Interviewer: The target is Archease: MPYEYIEHTADLGFRVYGETLKELFESAIEAVMESMVERKGSSEKKEMEYSDIADTYEDLLVDLLSEIIFQVEVENKVFVDWNVEINDKRIDAQLVYEEFDPRIHNLKLEIKSVTYHNLKIRKEGKYYIAEIVCDI

The starting binder is a nanobody: EVQLVESGGGLVQPGRSLTLSCAASGFTIDNNRMGWYRQAPGKQRELVAAIRLDSTRYADSVKGRFTISRDNAKNSIYLQMNSLRPEDTALYYCAALVPRDDRANWYWGQGTQVTVSS

In silico complex, binder last:
Amino acid sequence: MPYEYIEHTADLGFRVYGETLKELFESAIEAVMESMVERKGSSEKKEMEYSDIADTYEDLLVDLLSEIIFQVEVENKVFVDWNVEINDKRIDAQLVYEEFDPRIHNLKLEIKSVTYHNLKIRKEGKYYIAEIVCDI
Amino acid sequence: EVQLVESGGGLVQPGRSLTLSCAASGFTIDNNRMGWYRQAPGKQRELVAAIRLDSTRYADSVKGRFTISRDNAKNSIYLQMNSLRPEDTALYYCAALVPRDDRANWYWGQGTQVTVSS
């Protein structure tokens, strides 16, 4: 056999929208969580706070999604609700989660990292738009 | 090239204080998210405190007792741990989220042991 197939992984890409930066960031959290975890039930809700400051909104977005991915992959949290506040490149978020429970949660996809590939938050008309690429 | 080196761990009695240090090299810390994480035997690694610029975050279990700080001139972060409890016994890791090759990568130190004897 003169060749063999090798394993490869595709990147995960999604386009997120919002009429405000708050909505854009919340849409990004939803996309990441829907990609990573399927919920089949509900359990005790817990809360955590998140805050950050950066020089760019793109850095804020990457930081937030990288923290979400870390919390899901390493700390076994399943985020189910979020409230993001953004003011002058400062972010404060309240995140609601359940602890992972295989009776009510299924892992769908492992995300290794968020990339800066073509990452630009743009305003087109009344919408903010970003395309986000993650390694899986 | 990115390195994080923790120091300051040790054996202490309950109620006492300890300061951890993390020296970073290969990047400047001022605009990167950094933090302290800990892992007790048989448990998952958990966030203790995080810092970027003026923003700090703490785990609920350490709020009011632990303080994270940054010294940009020394390219270092610190964790002041007061009112230590046996439950704080863990291997403490410094971590940084650093862009490399168009990726946001986590980097970790080797850890420094904190043991609170009861």
């Amino acid at each position: 056999m003169p060749y063999e197939y090798i394993e490869h992984t595709a990147d995960l890409g999604f386009r997120v929208y919002g009429e405000t930066l708050k909505e854009l960031f919340e849409s990004a959290i939803e996309a990441v969580m829907e990609s990573m975890v399927e919920r089949k039930g509900s359990s005790e809700k817990k809360e955590m706070e998140y805050s950050d400051i950066a020089d760019t909104y793109e850095d804020l977005l990457v930081d937030l999604l990288s923290e979400i991915i870390f919390q899901v992959e390493v700390e076994n949290k399943v985020f189910v609700d979020w409230n993001v506040e953004i003011n002058d490149k400062r972010i404060d978020a309240q995140l609601v989660y359940e602890e992972f429970d295989p009776r009510i949660h299924n892992l769908k996809l492992e995300i290794k990292s968020v990339t800066y590939h073509n990452l630009k938050i743009r305003k087109e008309g009344k919408y903010y738009i970003a395309e986000i690429v993650c390694d899986i | 090239e990115v390195q994080l080196v923790e120091s300051g761990g040790g054996l202490v009695q309950p109620g006492r204080s300890l300061t951890l240090s993390c020296a970073a090299s290969g990047f400047t810390i001022d605009n990167n998210r950094m933090g302290w994480y800990r892992q007790a035997p048989g448990k998952q690694r958990e966030l203790v405190a995080a810092i970027r610029l003026d923003s700090t975050r703490y785990a609920d279990s350490v709020k009011g007792r632990f303080t994270i700080s940054r010294d940009n001139a020394k390219n270092s972060i610190y964790l002041q741990m007061n009112s230590l409890r046996p439950e704080d016994t863990a291997l403490y890791y410094c971590a940084a989220l650093v862009p490399r090759d168009d990726r946001a990568n986590w980097y970790w130190g080797q850890g420094t042991q904190v043991t609170v004897s009861s």

Where do they meet?

Designer: At an acidic site spanning target strand residues Glu49 to Ile53, a helical face from Val62 to Glu75, and the stretch around Tyr116. All structures and outcomes here are computed, not measured. Numbering is sequential along each chain, not by an antibody scheme.

Interviewer: What does alanine in place of the binder's Arg52 do?

Designer: It ranks lower than the start. This CDR2 arginine forms salt bridges with target Asp52, Asp59 and Asp63. Alanine has neither the reach nor the charge, which may explain why no reliable pose emerges.

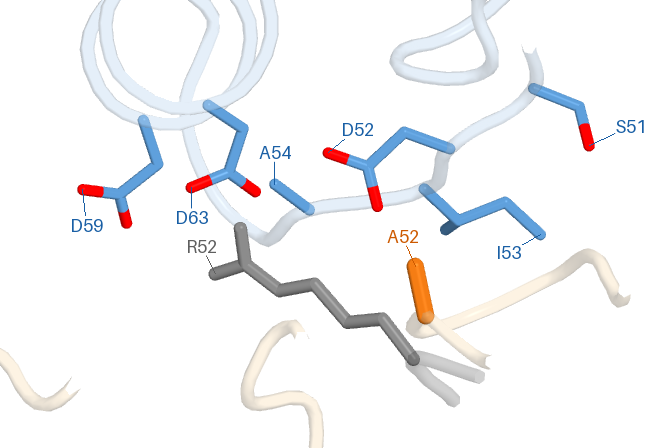
Alanine (new, orange) in place of Arg52 (old, gray), overlaid on the earlier pose near target Asp52, Asp59 and Asp63 (blue). The close-ups each come from a single predicted structure, whose polar contacts are dashed; the text goes by what most predictions agree on, which may be fewer bonds.

Interviewer: And asparagine in place of Ser55, also in CDR2?

Designer: The ranking hardly moves, so serine stays. A hydrogen bond to target Ser51 gives way to one with target Arg90, apparently an even trade.

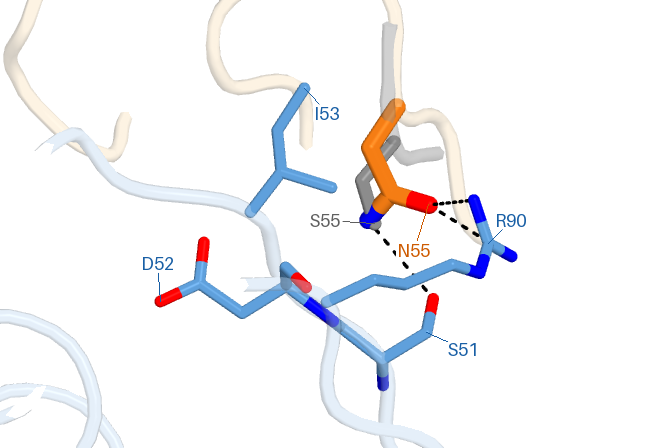
Asparagine in place of Ser55, with target Ser51, Ile53 and Arg90.

Interviewer: Valine in place of Ser55?

Designer: It ranks about level and is not kept. Valine loses the hydrogen bond but still touches target Ile53, suggesting that bond contributes little.

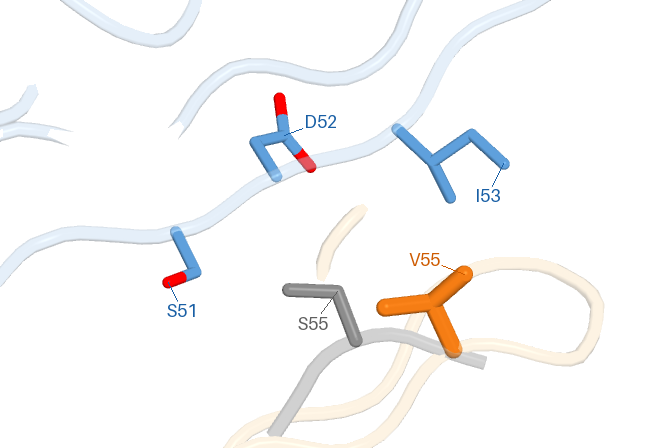
Valine in place of Ser55, beside target Ser51, Asp52 and Ile53.

Interviewer: What about histidine in place of Arg52?

Designer: That is predicted to bind worse, with no dependable pose. Histidine is shorter and mostly neutral, probably a poor partner for the target's aspartates.

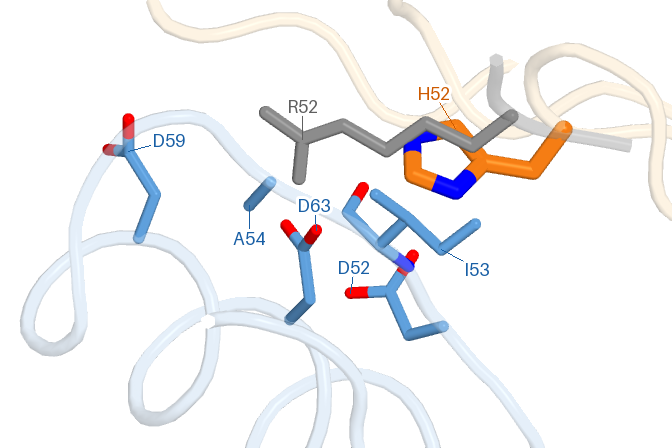
Histidine in place of Arg52, with target Asp52, Asp59 and Asp63.

Interviewer: In CDR3, tyrosine in place of Ala104?

Designer: The modelled interface deteriorates. Ala104 makes a backbone-to-backbone hydrogen bond with target Val114. A bulky ring may prevent that close approach, though the variant's placement is uncertain.

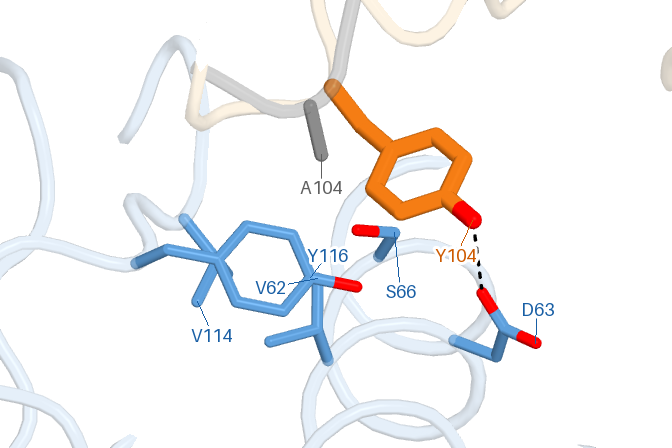
Tyrosine in place of Ala104, near target Val62, Val114 and Tyr116.

Interviewer: Asparagine in place of Arg57, together with threonine in place of Pro99?

Designer: This ranks far higher and becomes the working design. In CDR2, Arg57 bonds to the backbone of target Glu49; asparagine instead rests against target Tyr50 and hydrogen-bonds to Ser51's side chain and backbone. A short amide may suit that strand. In CDR3, threonine keeps proline's contact with target Tyr116. Elsewhere, binder Arg33 gains contact with target Asp63, while binder Asp102 loses a bond to target His117. Neither mutation can take sole credit.

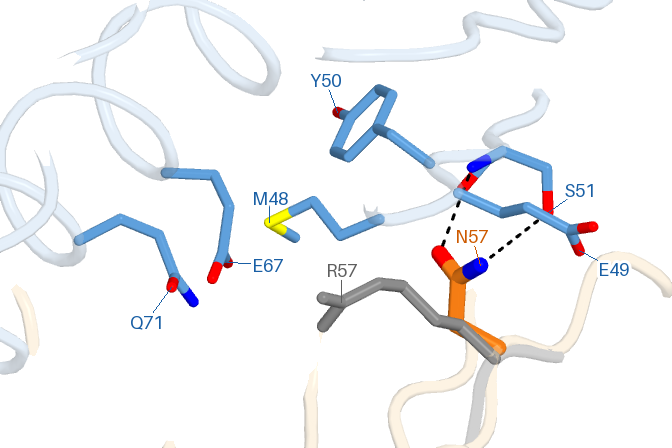
Asparagine in place of Arg57, alongside target Glu49, Tyr50 and Ser51.

Interviewer: How does methionine in place of Ala104 fare?

Designer: It is predicted to destabilize the complex greatly, and the pose is unresolved. Like tyrosine, it probably needs more room than the backbone pairing with target Val114 allows.

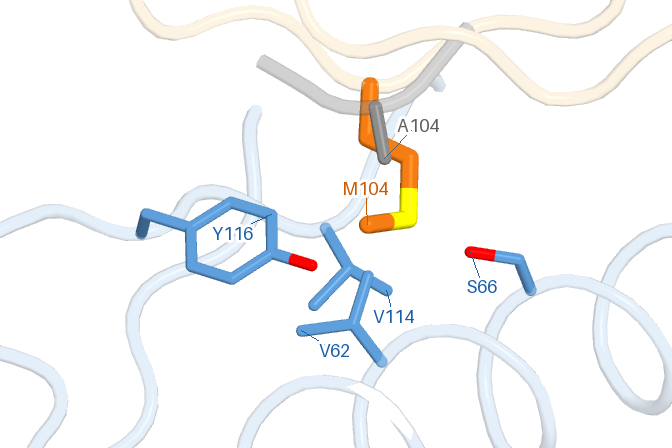
Methionine in place of Ala104, overlaid on the earlier pose near target Val62 and Val114.

Interviewer: Tyrosine in place of Asn32, in CDR1?

Designer: The design ranks higher, and the mutation is carried forward. Neither residue touches the target consistently, so the contacts don't explain the gain.

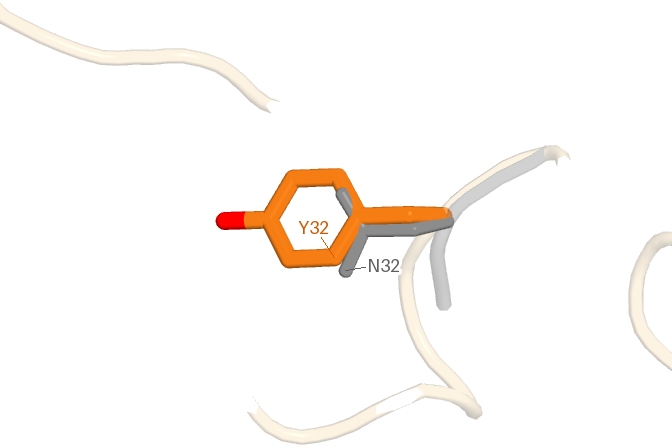
Tyrosine in place of Asn32, with no target residue close enough to draw.

Interviewer: Asparagine in place of Arg33, plus phenylalanine in place of Asp54?

Designer: Predicted binding is much worse, with no trustworthy pose. In CDR1, Arg33 forms a salt bridge with target Asp52, bonds to Ser51's backbone and lies against Tyr50 and Asp63. CDR2's Asp54 only grazes target Ile53. Losing the arginine seems the likelier cause, but the effects aren't separated.

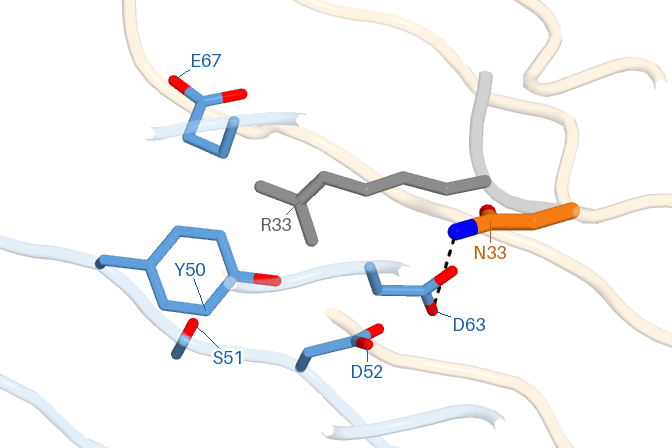
Asparagine in place of Arg33, with target Tyr50, Asp52 and Asp63.

Interviewer: Phenylalanine in place of Leu97?

Designer: It ranks far lower. This CDR3 leucine sits against Asp63 and Ser66 on the target's helix. A rigid ring may not fit there, and the variant has no clear docking position.

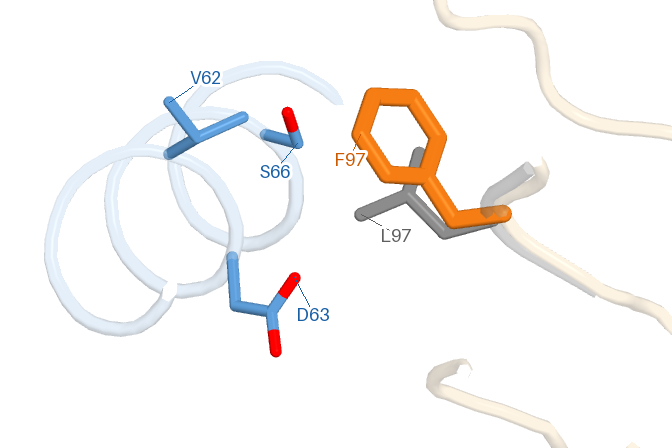
Phenylalanine in place of Leu97, overlaid on the earlier pose beside target Asp63 and Ser66.

Interviewer: What happens with arginine in place of Leu53, in CDR2?

Designer: The modelled interface improves, giving a new working design. Arginine preserves leucine's contact with target Ile53 and adds a salt bridge to target Asp55, so its long stem and charged tip both seem useful. Binder Asp54 also pairs with target Arg90, although binder Arg52 loses its bridge to target Asp59, and binder Asn57 its bond to target Ser51's backbone.

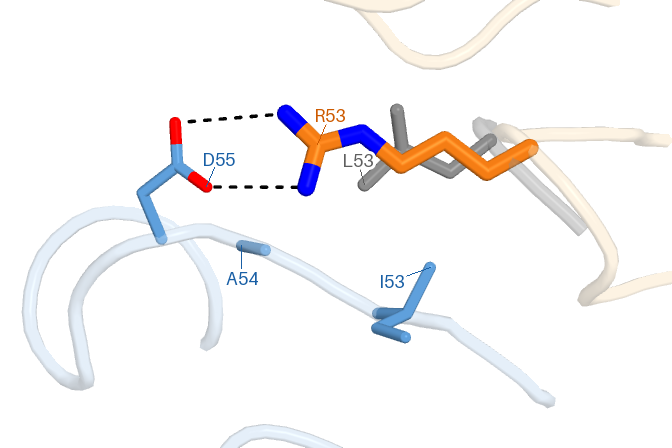
Arginine in place of Leu53, near target Ile53, Ala54 and Asp55.

Interviewer: Arginine in place of Ser55, with isoleucine in place of Thr99?

Designer: Together they are predicted to destabilize the complex. Arginine reaches target Asp55 but gives up serine's bond to target Asp52's backbone; isoleucine still touches target Tyr116. The binder shifts, its Arg33 losing target Tyr50 and Ser51, and its Tyr37 losing target Phe70. Those losses may outweigh the new contacts.

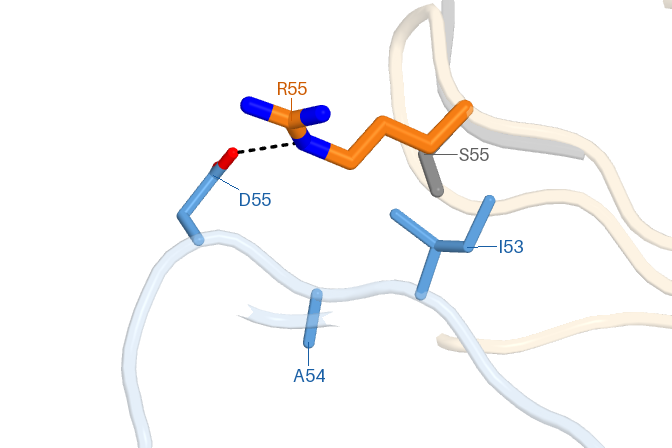
Arginine in place of Ser55 near target Ile53 and Asp55, with the old binder overlaid on the new pose.

Interviewer: Valine in place of Arg52?

Designer: That ranks far below the working design. Valine touches target Asp52, but the salt bridge to target Asp63 and the bond to Ile53's backbone disappear. Binder Asp54 and Ser55 lose polar contacts too, suggesting the arginine helps position its loop.

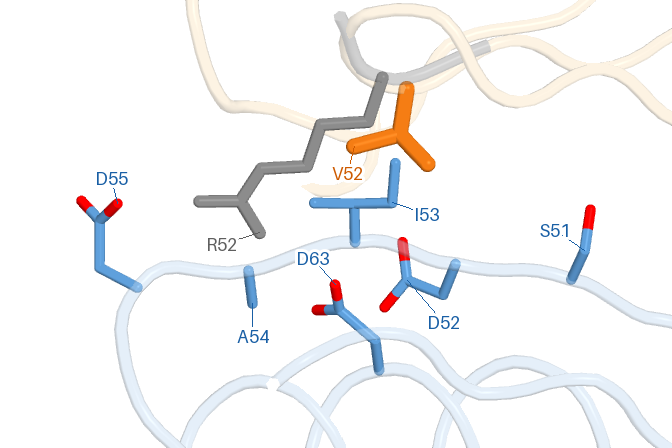
Valine in place of Arg52, with target Asp52, Ile53 and Asp63.

Interviewer: Asparagine in place of Thr99?

Designer: Predicted binding is essentially unchanged, and threonine stays. Asparagine meets target Tyr116 as proline, threonine and isoleucine do, so that contact seems undemanding.

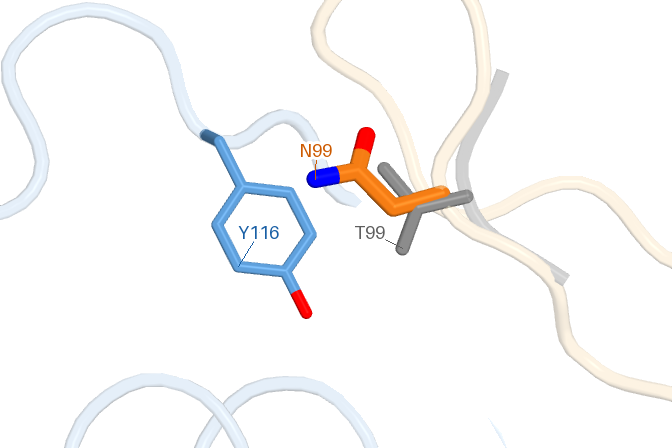
Asparagine in place of Thr99, beside target Tyr116.

Interviewer: Phenylalanine in place of Leu97, combined with serine in place of Asp102?

Designer: The modelled interface deteriorates sharply, leaving no credible pose. In CDR3, Asp102 lies against target Tyr116 and pairs with its backbone. Phenylalanine at the helix contact is already very costly alone, so serine's effect is unclear.

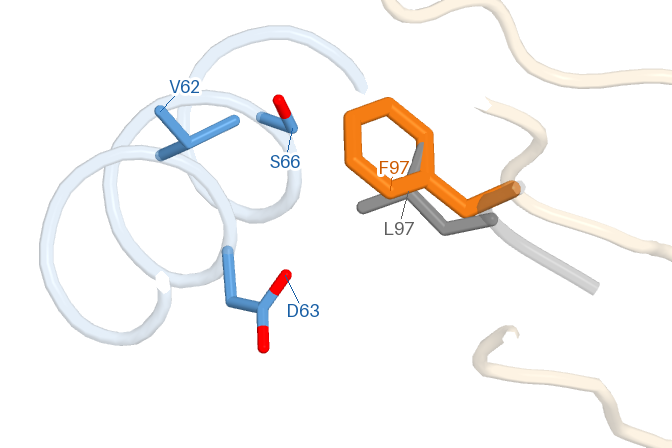
Phenylalanine in place of Leu97, near target Val62, Asp63 and Ser66.

Interviewer: Tyrosine in place of Arg53, and arginine in place of Leu97?

Designer: This design is predicted to bind far worse, and cannot be placed reliably. Tyrosine cannot keep the salt bridge to target Asp55, and arginine may crowd the target's helix despite the nearby Asp63. Either mutation could be responsible.

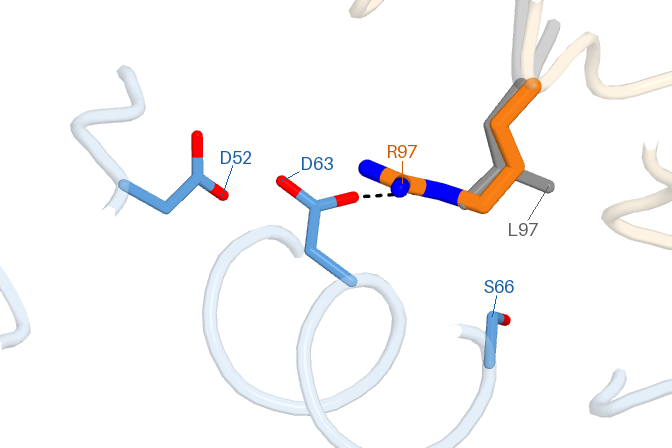
Arginine in place of Leu97, with target Asp52, Asp63 and Ser66.

Interviewer: Which design is best overall?

Designer: The one carrying Tyr32, Arg53, Asn57 and Thr99. It ranks far higher than the start and has a confidently predicted interface: EVQLVESGGGLVQPGRSLTLSCAASGFTIDNYRMGWYRQAPGKQRELVAAIRRDSTNYADSVKGRFTISRDNAKNSIYLQMNSLRPEDTALYYCAALVTRDDRANWYWGQGTQVTVSS

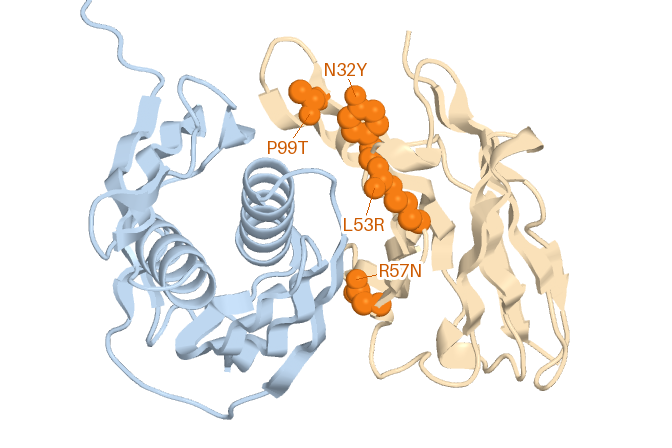
The whole final complex, target pale blue and binder pale orange, with mutated side chains as orange spheres.

Interviewer: So what does this target want from a binder?

Designer: The predictions favor arginines at binder positions 33, 52 and 53, facing target Asp52, Asp63 and Asp55 respectively. They favor leucine at 97 against the helix, and a small residue at 104, where CDR3 pairs with the target's backbone. Binder Tyr37, Trp106 and Trp108 surround target Phe70, and binder Arg103 pairs with target Asp135, though no mutation tests these.

The binder's Asn57 and Thr99 are favored as a pair, although Asn57 is not among the final contacts, and Tyr32 helps for no evident reason. Position 55 tolerates asparagine or valine, and 99 tolerates asparagine. The predictions argue against shortening Arg52, enlarging Leu97 or Ala104, and assuming that any added positive charge suits this acidic surface.